# Designing a minibinder against an NfeD-like domain

The starting design is an 81-residue minibinder that rests its first and third helices against an NfeD-like C-terminal domain-containing protein from Cyanophyceae. Every structure and outcome here comes from prediction, and none has been measured.

Target sequence: MSYSNCQGKAVVEREIRPEQKGRVRFRGSWWPARCDEEIIICSGEIVEVVGRCNITLVVQPLGKQQAQEP

Starting binder: SENPEEEELFEVAGKILAKLQRKDESPEEIAKDVVNIVLEANKKAGGKKGSIPKKMRDILEDAEEEYPEPIKIAFKILEKQ

Modelled complex:
């Protein structure tokens, strides 16, 4: 089953901190964004969009996996 | 495990954000456009007139954090519906 959810990359504009929303550029608009990991994602970094909570995107760092793929 | 309704809500949220980010409109003009988006989405989903579904209200409340003026006006307009 292929997902039809909002997958894709976004660019961080306002830094994302634990329990503090940032903002990302995604699909031509600025979205509030949070990351549920205990990390800081700085402005200019690329993230993966993995979900949405209300108007806020849920993102995670690009490349959580090692570079190896089968 | 995926919810097609969530994709529809994603599109609604994006439309609302697009209106909120217009720079040449007053908060009242933006609020009217946001209200229209919510009412159309509620009608399309078969929702009751005169009430806002919880998921739509949650979207607006979340958006109010960044855009307090137009969202407050939008809620006032919706209360008159």
């Amino acid at each position: 089953m292929s997902y039809s959810n909002c997958q894709g990359k976004a660019v961080v504009e306002r830094e994302i901190r634990p329990e503090q929303k940032g903002r990302v550029r995604f699909r031509g608009s600025w979205w509030p964004a949070r990351c549920d990991e205990e990390i800081i994602i700085c402005s200019g970094e690329i993230v993966e969009v993995v979900g949405r909570c209300n108007i806020t995107l849920v993102v995670q760092p690009l490349g959580k996996q090692q570079a190896q793929e089968p | 495990s995926e919810n097609p309704e969530e994709e529809e809500l994603f599109e609604v949220a994006g439309k609302i954000l697009a209106k909120l980010q217009r720079k040449d409109e007053s908060p009242e003009e933006i609020a009217k456009d946001v209200v229209n988006i919510v009412l159309e989405a509620n009608k399309k989903a078969g929702g009751k007139k005169g009430s806002i579904p919880k998921k739509m209200r949650d979207i607006l409340e979340d958006a109010e954090e960044e855009y307090p003026e137009p969202i407050k006006i939008a809620f006032k307009i919706l209360e008159k519906q």

On binder helix 1, Glu6 forms a salt bridge with target Arg52, and Phe10 nestles among target Cys6, Phe26, Trp31, Arg52 and Leu57. The binder's Ala13 and Leu17 lie against target Trp31, while its Gln21 hydrogen-bonds to the backbone of target Trp30.

On helix 3, binder Ile59, Asp62 and Ala63 meet the target loop carrying Asn54 and Ile55. The binder's Asp62 and Glu65 pair with target Lys21, and its Glu66 with target Arg14.

## Trial 1: Y67F

Y67F leaves the modelled interface about the same. Binder Tyr67 only grazes target Arg23, whereas phenylalanine, lacking the hydroxyl, settles against target Trp30. This contact brings no clear gain by itself, so the starting design stays.

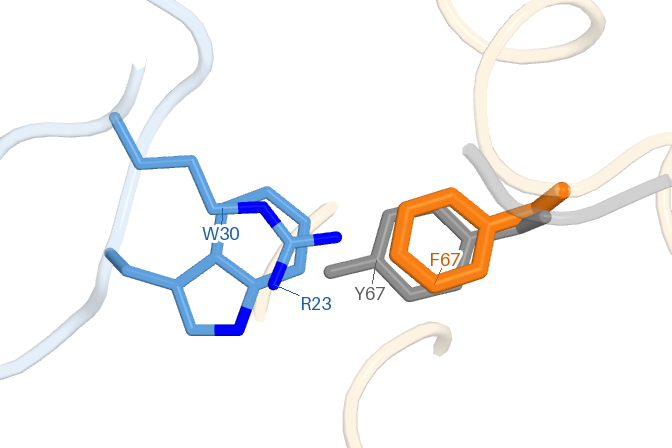
Y67F with target Arg23 and Trp30, showing the old side chain in gray, the new one in orange and target residues in blue. Throughout, dashed lines are the polar contacts of just the one model drawn; only those that persist from model to model count as bonds in the text.

## Trial 2: I59H+D62H

With I59H+D62H, the modelled interface deteriorates sharply. Both original residues lie against target Asn54 and Ile55, and binder Asp62 adds a salt bridge and hydrogen bonds. The variant cannot be placed reliably on the target, and neither histidine can be blamed separately.

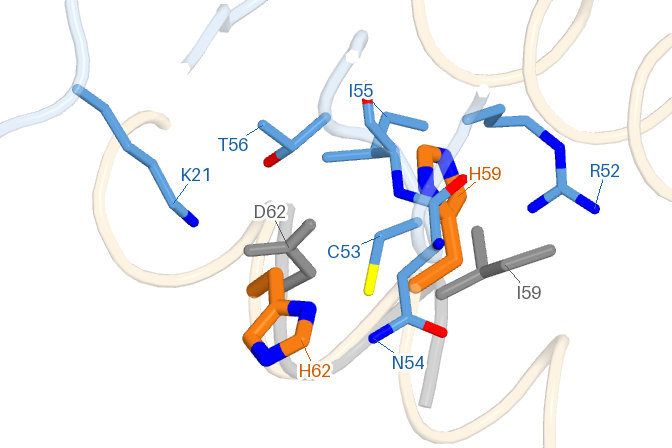
I59H+D62H laid onto the earlier design's pose, with target Lys21, Asn54, Ile55 and Thr56.

## Trial 3: D62K

D62K makes the modelled interface deteriorate severely, leaving no dependable binding arrangement. Binder Asp62 pairs with target Lys21 and hydrogen-bonds to the backbone of target Ile55 and Thr56, as well as the Thr56 side chain. Lysine reverses the charge and cannot accept hydrogen bonds, which probably undoes this network.

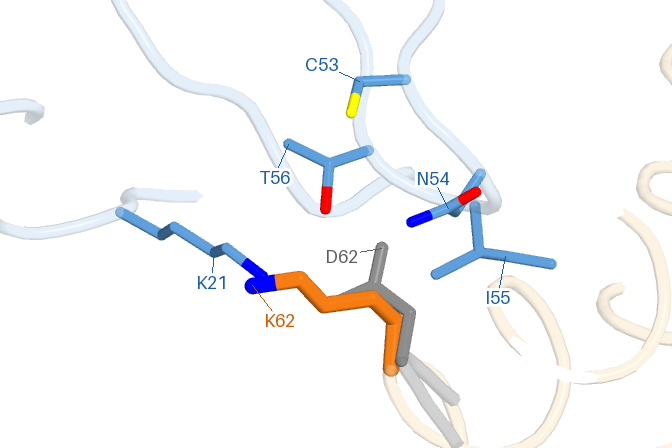
D62K superimposed on the earlier design's pose, beside target Lys21 and Cys53 through Thr56.

## Trial 4: D62E+Y67F

With D62E+Y67F, the modelled interface improves greatly. Binder Glu62 keeps the contacts that aspartate made, and Phe67 lies against target Trp30. Binder Glu66 trades its salt bridge to target Arg14 for contact with that tryptophan. Meanwhile, binder Phe10 gains target Gln7, and binder Leu17 leaves target Pro32.

Since Y67F alone changes little, the gain seems to need D62E, alone or in combination. The longer acid may preserve its network while letting the helix sit differently. Both mutations are carried forward in the best design so far.

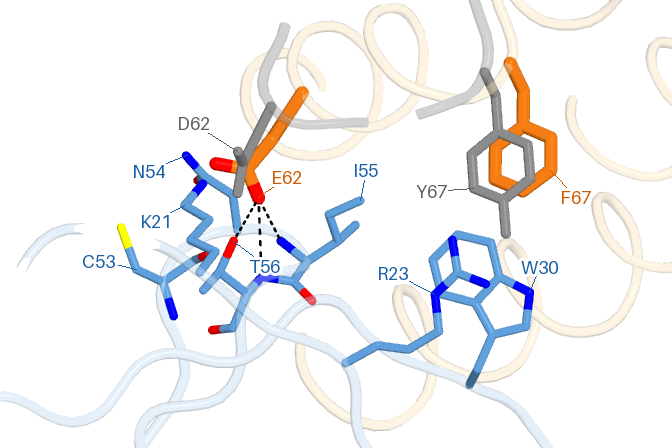
D62E+Y67F with target Lys21, Arg23, Trp30 and Cys53 through Thr56.

## Trial 5: A18V

A18V causes the modelled interface to deteriorate markedly. Alanine and valine both just brush target Ser29, although binder Glu66 loses contact with target Trp30. The contacts explain little here. Valine's branched side chain may suit the helix poorly.

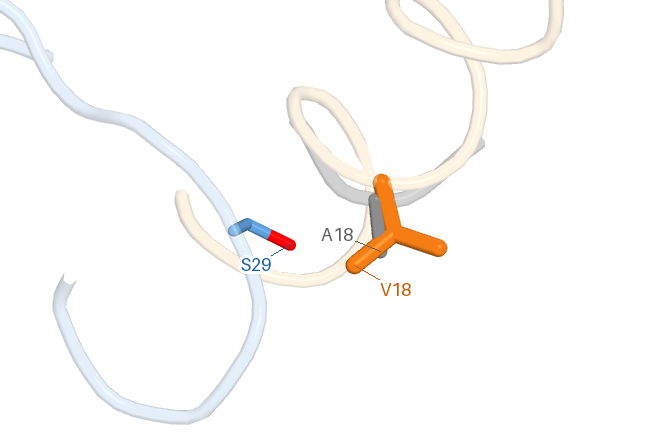
A18V beside target Ser29.

## Trial 6: F10Y

Under F10Y, the modelled interface deteriorates. The tyrosine hydrogen-bonds to the backbone of target Gly51 and Arg52 but gives up target Phe26 and Trp31. Binder Glu62 also loses its bond to the backbone of target Thr56. The new polar contacts apparently do not repay these losses.

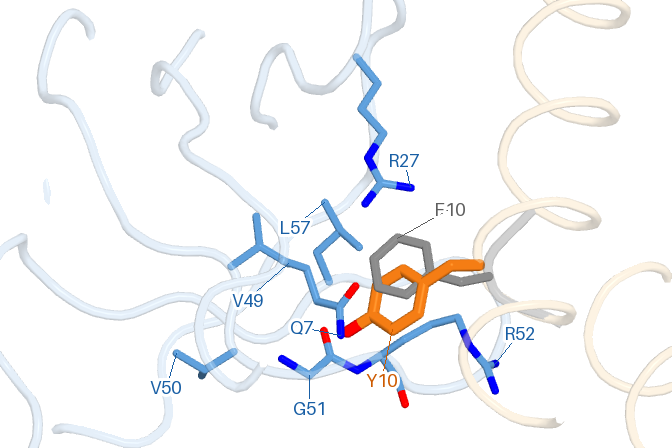
F10Y among target Gln7, Val49, Gly51, Arg52 and Leu57.

## Trial 7: L17H+I59T

L17H+I59T makes the modelled interface deteriorate steeply, and the binder's placement becomes uncertain. Beforehand, binder Leu17 covers target Trp31 and Ile55, and binder Ile59 touches target Asn54. Both replacements are more polar and plausibly spoil this packing, but their effects cannot be separated.

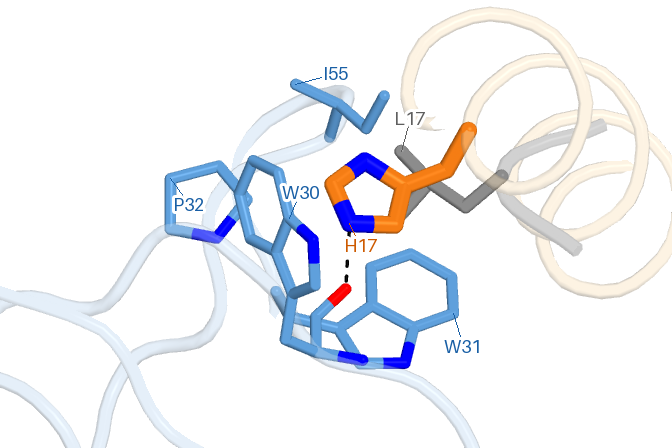
L17H with target Trp30, Trp31, Pro32 and Ile55.

## Trial 8: E62W

With E62W, the modelled interface deteriorates drastically, and no convincing pose emerges. Binder Glu62 ties target Lys21 to the hydrogen-bonding site at Ile55 and Thr56. A bulky, uncharged indole probably can neither fit there nor replace the carboxylate.

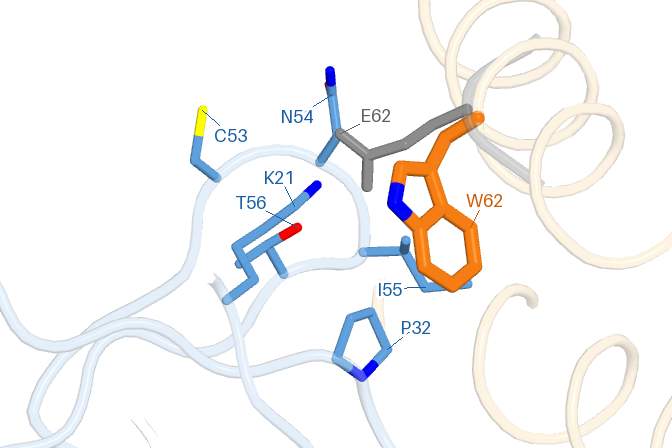
E62W with target Lys21, Pro32 and Cys53 through Thr56.

## Trial 9: F10L+A63L

After F10L+A63L, the modelled interface deteriorates substantially. Of the target residues surrounding binder Phe10, leucine retains only Trp31. Binder Leu63 still touches target Ile55, but binder Glu62 loses its hydrogen bonds to the target backbone. An underfilled pocket, crowding on helix 3, or both could be responsible.

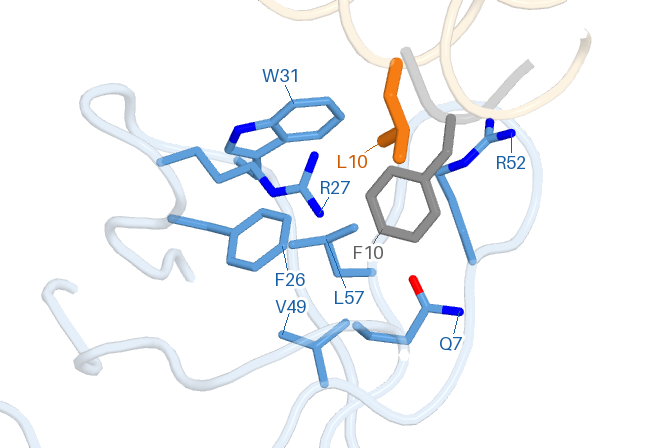
F10L among target Gln7, Phe26, Trp31, Arg52 and Leu57.

## Trial 10: E2N+E6K

E2N+E6K leads the modelled interface to deteriorate sharply. Binder position 2 has no lasting target contact in either form. At position 6, lysine gives up the salt bridge and only skims target Arg52, while binder Phe10 loses target Gln7 and Leu57. Charge reversal is the likelier cause, though it is not tested alone.

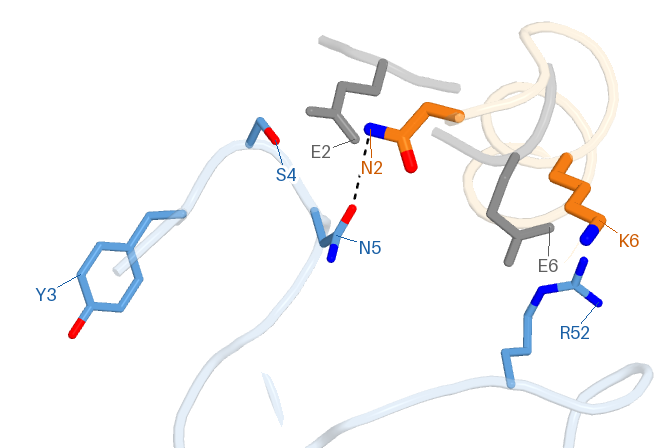
E2N+E6K with target Tyr3, Ser4, Asn5 and Arg52.

## Trial 11: L17E

With L17E, the modelled interface deteriorates severely, and the binder finds no reliable position. The leucine sits against target Trp31 and Ile55. Burying a charge on that nonpolar surface would be costly, an explanation that also fits the earlier variant with polar histidine here.

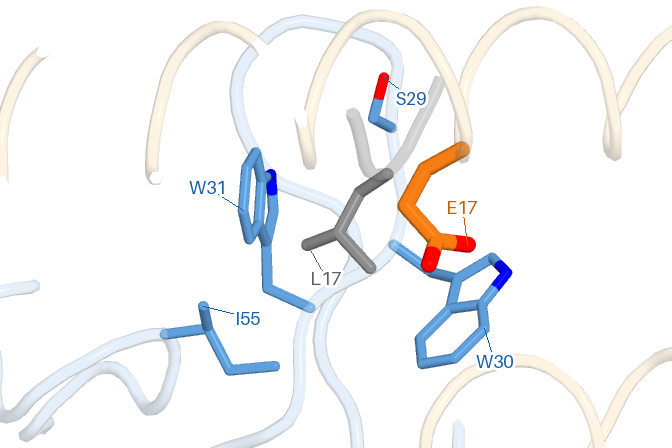
L17E beside target Ser29, Trp30, Trp31 and Ile55.

## Trial 12: N3P+E62D

N3P+E62D makes the modelled interface deteriorate greatly. Binder position 3 has no steady partner before or after, and Asp62 makes the same contacts as glutamate. Yet binder Glu66 returns from target Trp30 to Arg14, and binder Phe10 loses target Gln7. This reverses shifts seen in trial 4, suggesting that the acid's length matters, although the proline may contribute.

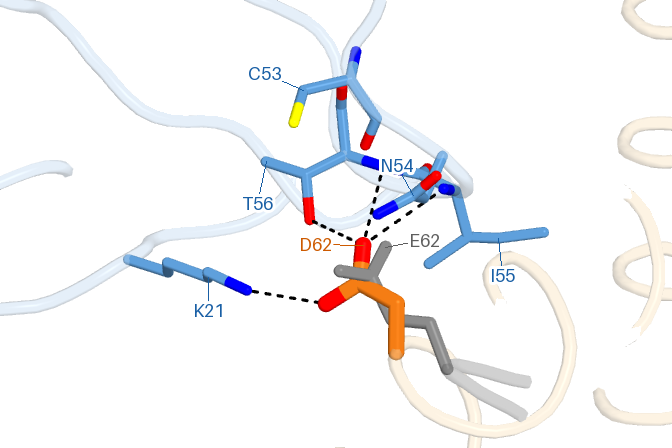
E62D with target Lys21 and Cys53 through Thr56.

## Trial 13: E62S

Following E62S, the modelled interface deteriorates. Serine keeps a hydrogen bond to the backbone of target Ile55 but loses the bonds to target Thr56 and the salt bridge to target Lys21. A small hydroxyl seems able to do only part of glutamate's job.

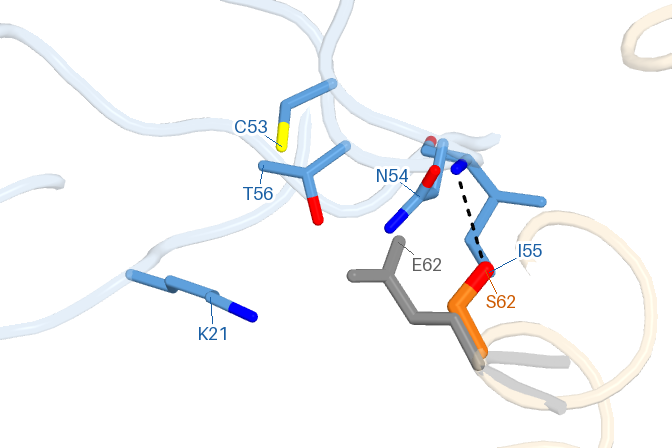
E62S beside target Lys21, Asn54, Ile55 and Thr56.

## Trial 14: A13M

With A13M, the modelled interface deteriorates markedly. Alanine touches only target Trp31, while methionine also reaches target Arg52, Asn54 and Ile55. However, binder Phe10 loses target Gln7 and Leu57, and binder Leu17 loses target Ile55. The larger side chain may gain its contacts by displacing its neighbours.

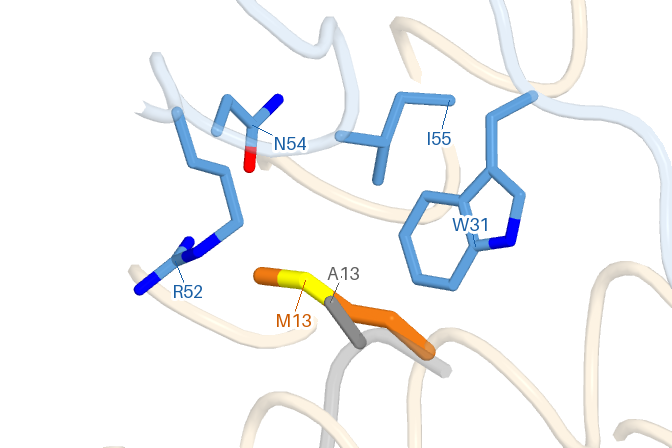
A13M among target Trp31, Arg52, Asn54 and Ile55.

## Trial 15: E66Y

With E66Y, the modelled interface improves. Glutamate lies against target Trp30 alone, whereas tyrosine spans target Trp30, Pro32 and Ile55. A broad aromatic ring likely suits this nonpolar patch better than an acid does. Binder Gln21 also gains target Ser29, while binder Ala63 eases away from target Ile55. E66Y joins D62E+Y67F in the best design so far.

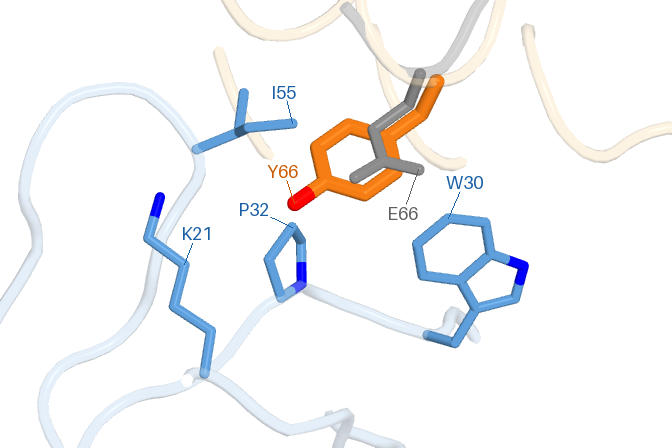
E66Y with target Lys21, Trp30, Pro32 and Ile55.

## Trial 16: A63V

A63V leaves the modelled interface essentially level and is not kept. Valine turns a faint touch on target Ile55 into proper packing. Backbone hydrogen bonds appear elsewhere, but binder Leu17 loses target Ile55, and binder Glu62 loses its bond to the backbone of target Thr56. Gains and losses seem to cancel.

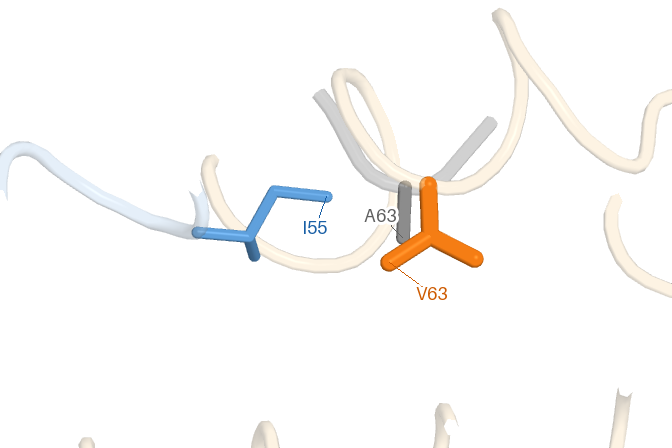
A63V beside target Ile55.

## Trial 17: L9E+F10L

Under L9E+F10L, the modelled interface holds about steady, and neither mutation is adopted. Binder Leu9 scarcely reaches target Arg52, while Glu9 forms a salt bridge with it. Binder Leu10 keeps target Gln7, Phe26 and Trp31 but loses Val49, Arg52 and Leu57. The salt bridge may offset the reduced packing, so leucine's effect at position 10 appears to depend on context.

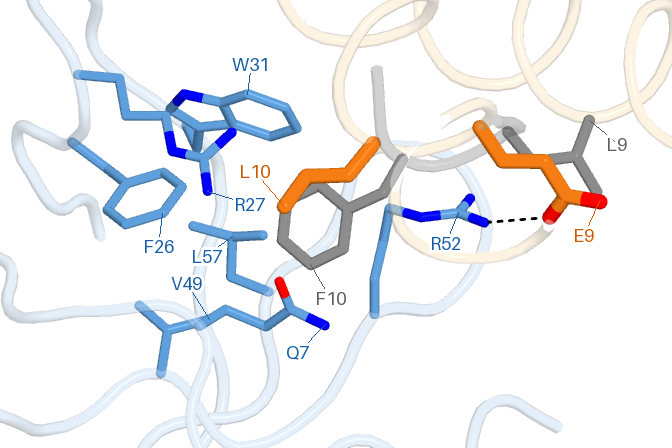
L9E+F10L with target Gln7, Phe26, Trp31, Val49, Arg52 and Leu57.

## Trial 18: D58Q

D58Q makes no appreciable difference to the modelled interface and is not retained. Both side chains only graze target Asn54, so the charge at this peripheral position seems to matter little.

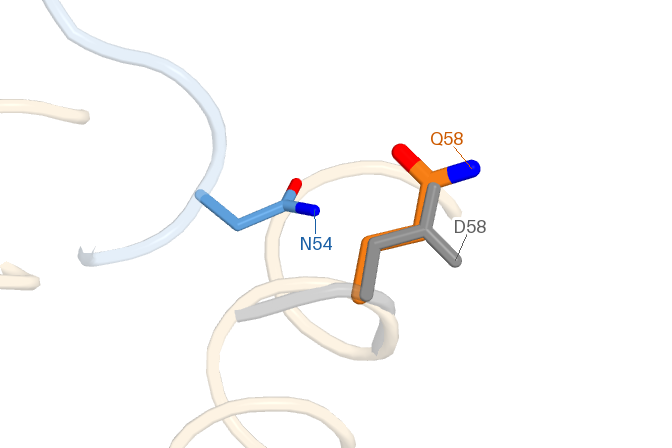
D58Q beside target Asn54.

## The final design: D62E+E66Y+Y67F

The best design overall carries D62E+E66Y+Y67F. Its modelled interface improves greatly over the start and is predicted with confidence.

Final binder: SENPEEEELFEVAGKILAKLQRKDESPEEIAKDVVNIVLEANKKAGGKKGSIPKKMRDILEEAEEYFPEPIKIAFKILEKQ

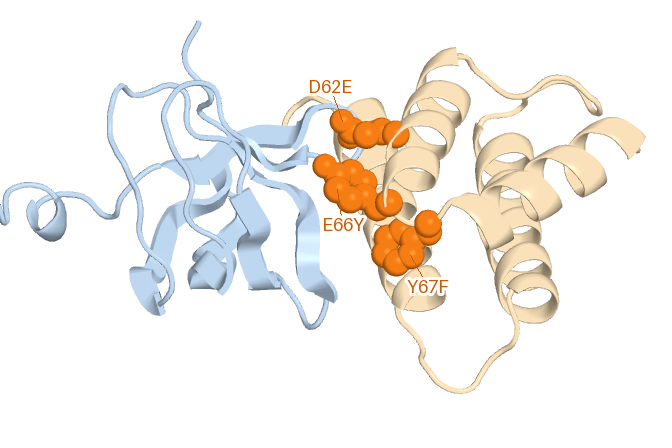
The whole final complex, with the target in pale blue, the binder in pale orange and side chains that differ from the start as orange spheres.

## What this target wants from a binder

On binder helix 1, the predictions favor a nonpolar stripe over target Trp31: phenylalanine at position 10, a small alanine at 13 and leucine at 17. At its ends, binder Glu6 pairs with target Arg52, and binder Gln21 bonds to the backbone of target Trp30.

On helix 3, they favor glutamate at binder position 62, reaching target Lys21 while hydrogen-bonding to target Ile55 and Thr56. They also favor tyrosine at binder position 66, covering target Trp30, Pro32 and Ile55. Binder Phe67 adjoins that patch, though it shows no clear benefit alone.

The predictions argue against a positive, bulky or shortened side chain at binder position 62, an acid at 17, tyrosine at 10, methionine at 13, valine at 18 and probably lysine at 6. Added contacts appear most useful when they leave the Phe10 packing and the Glu62 network intact.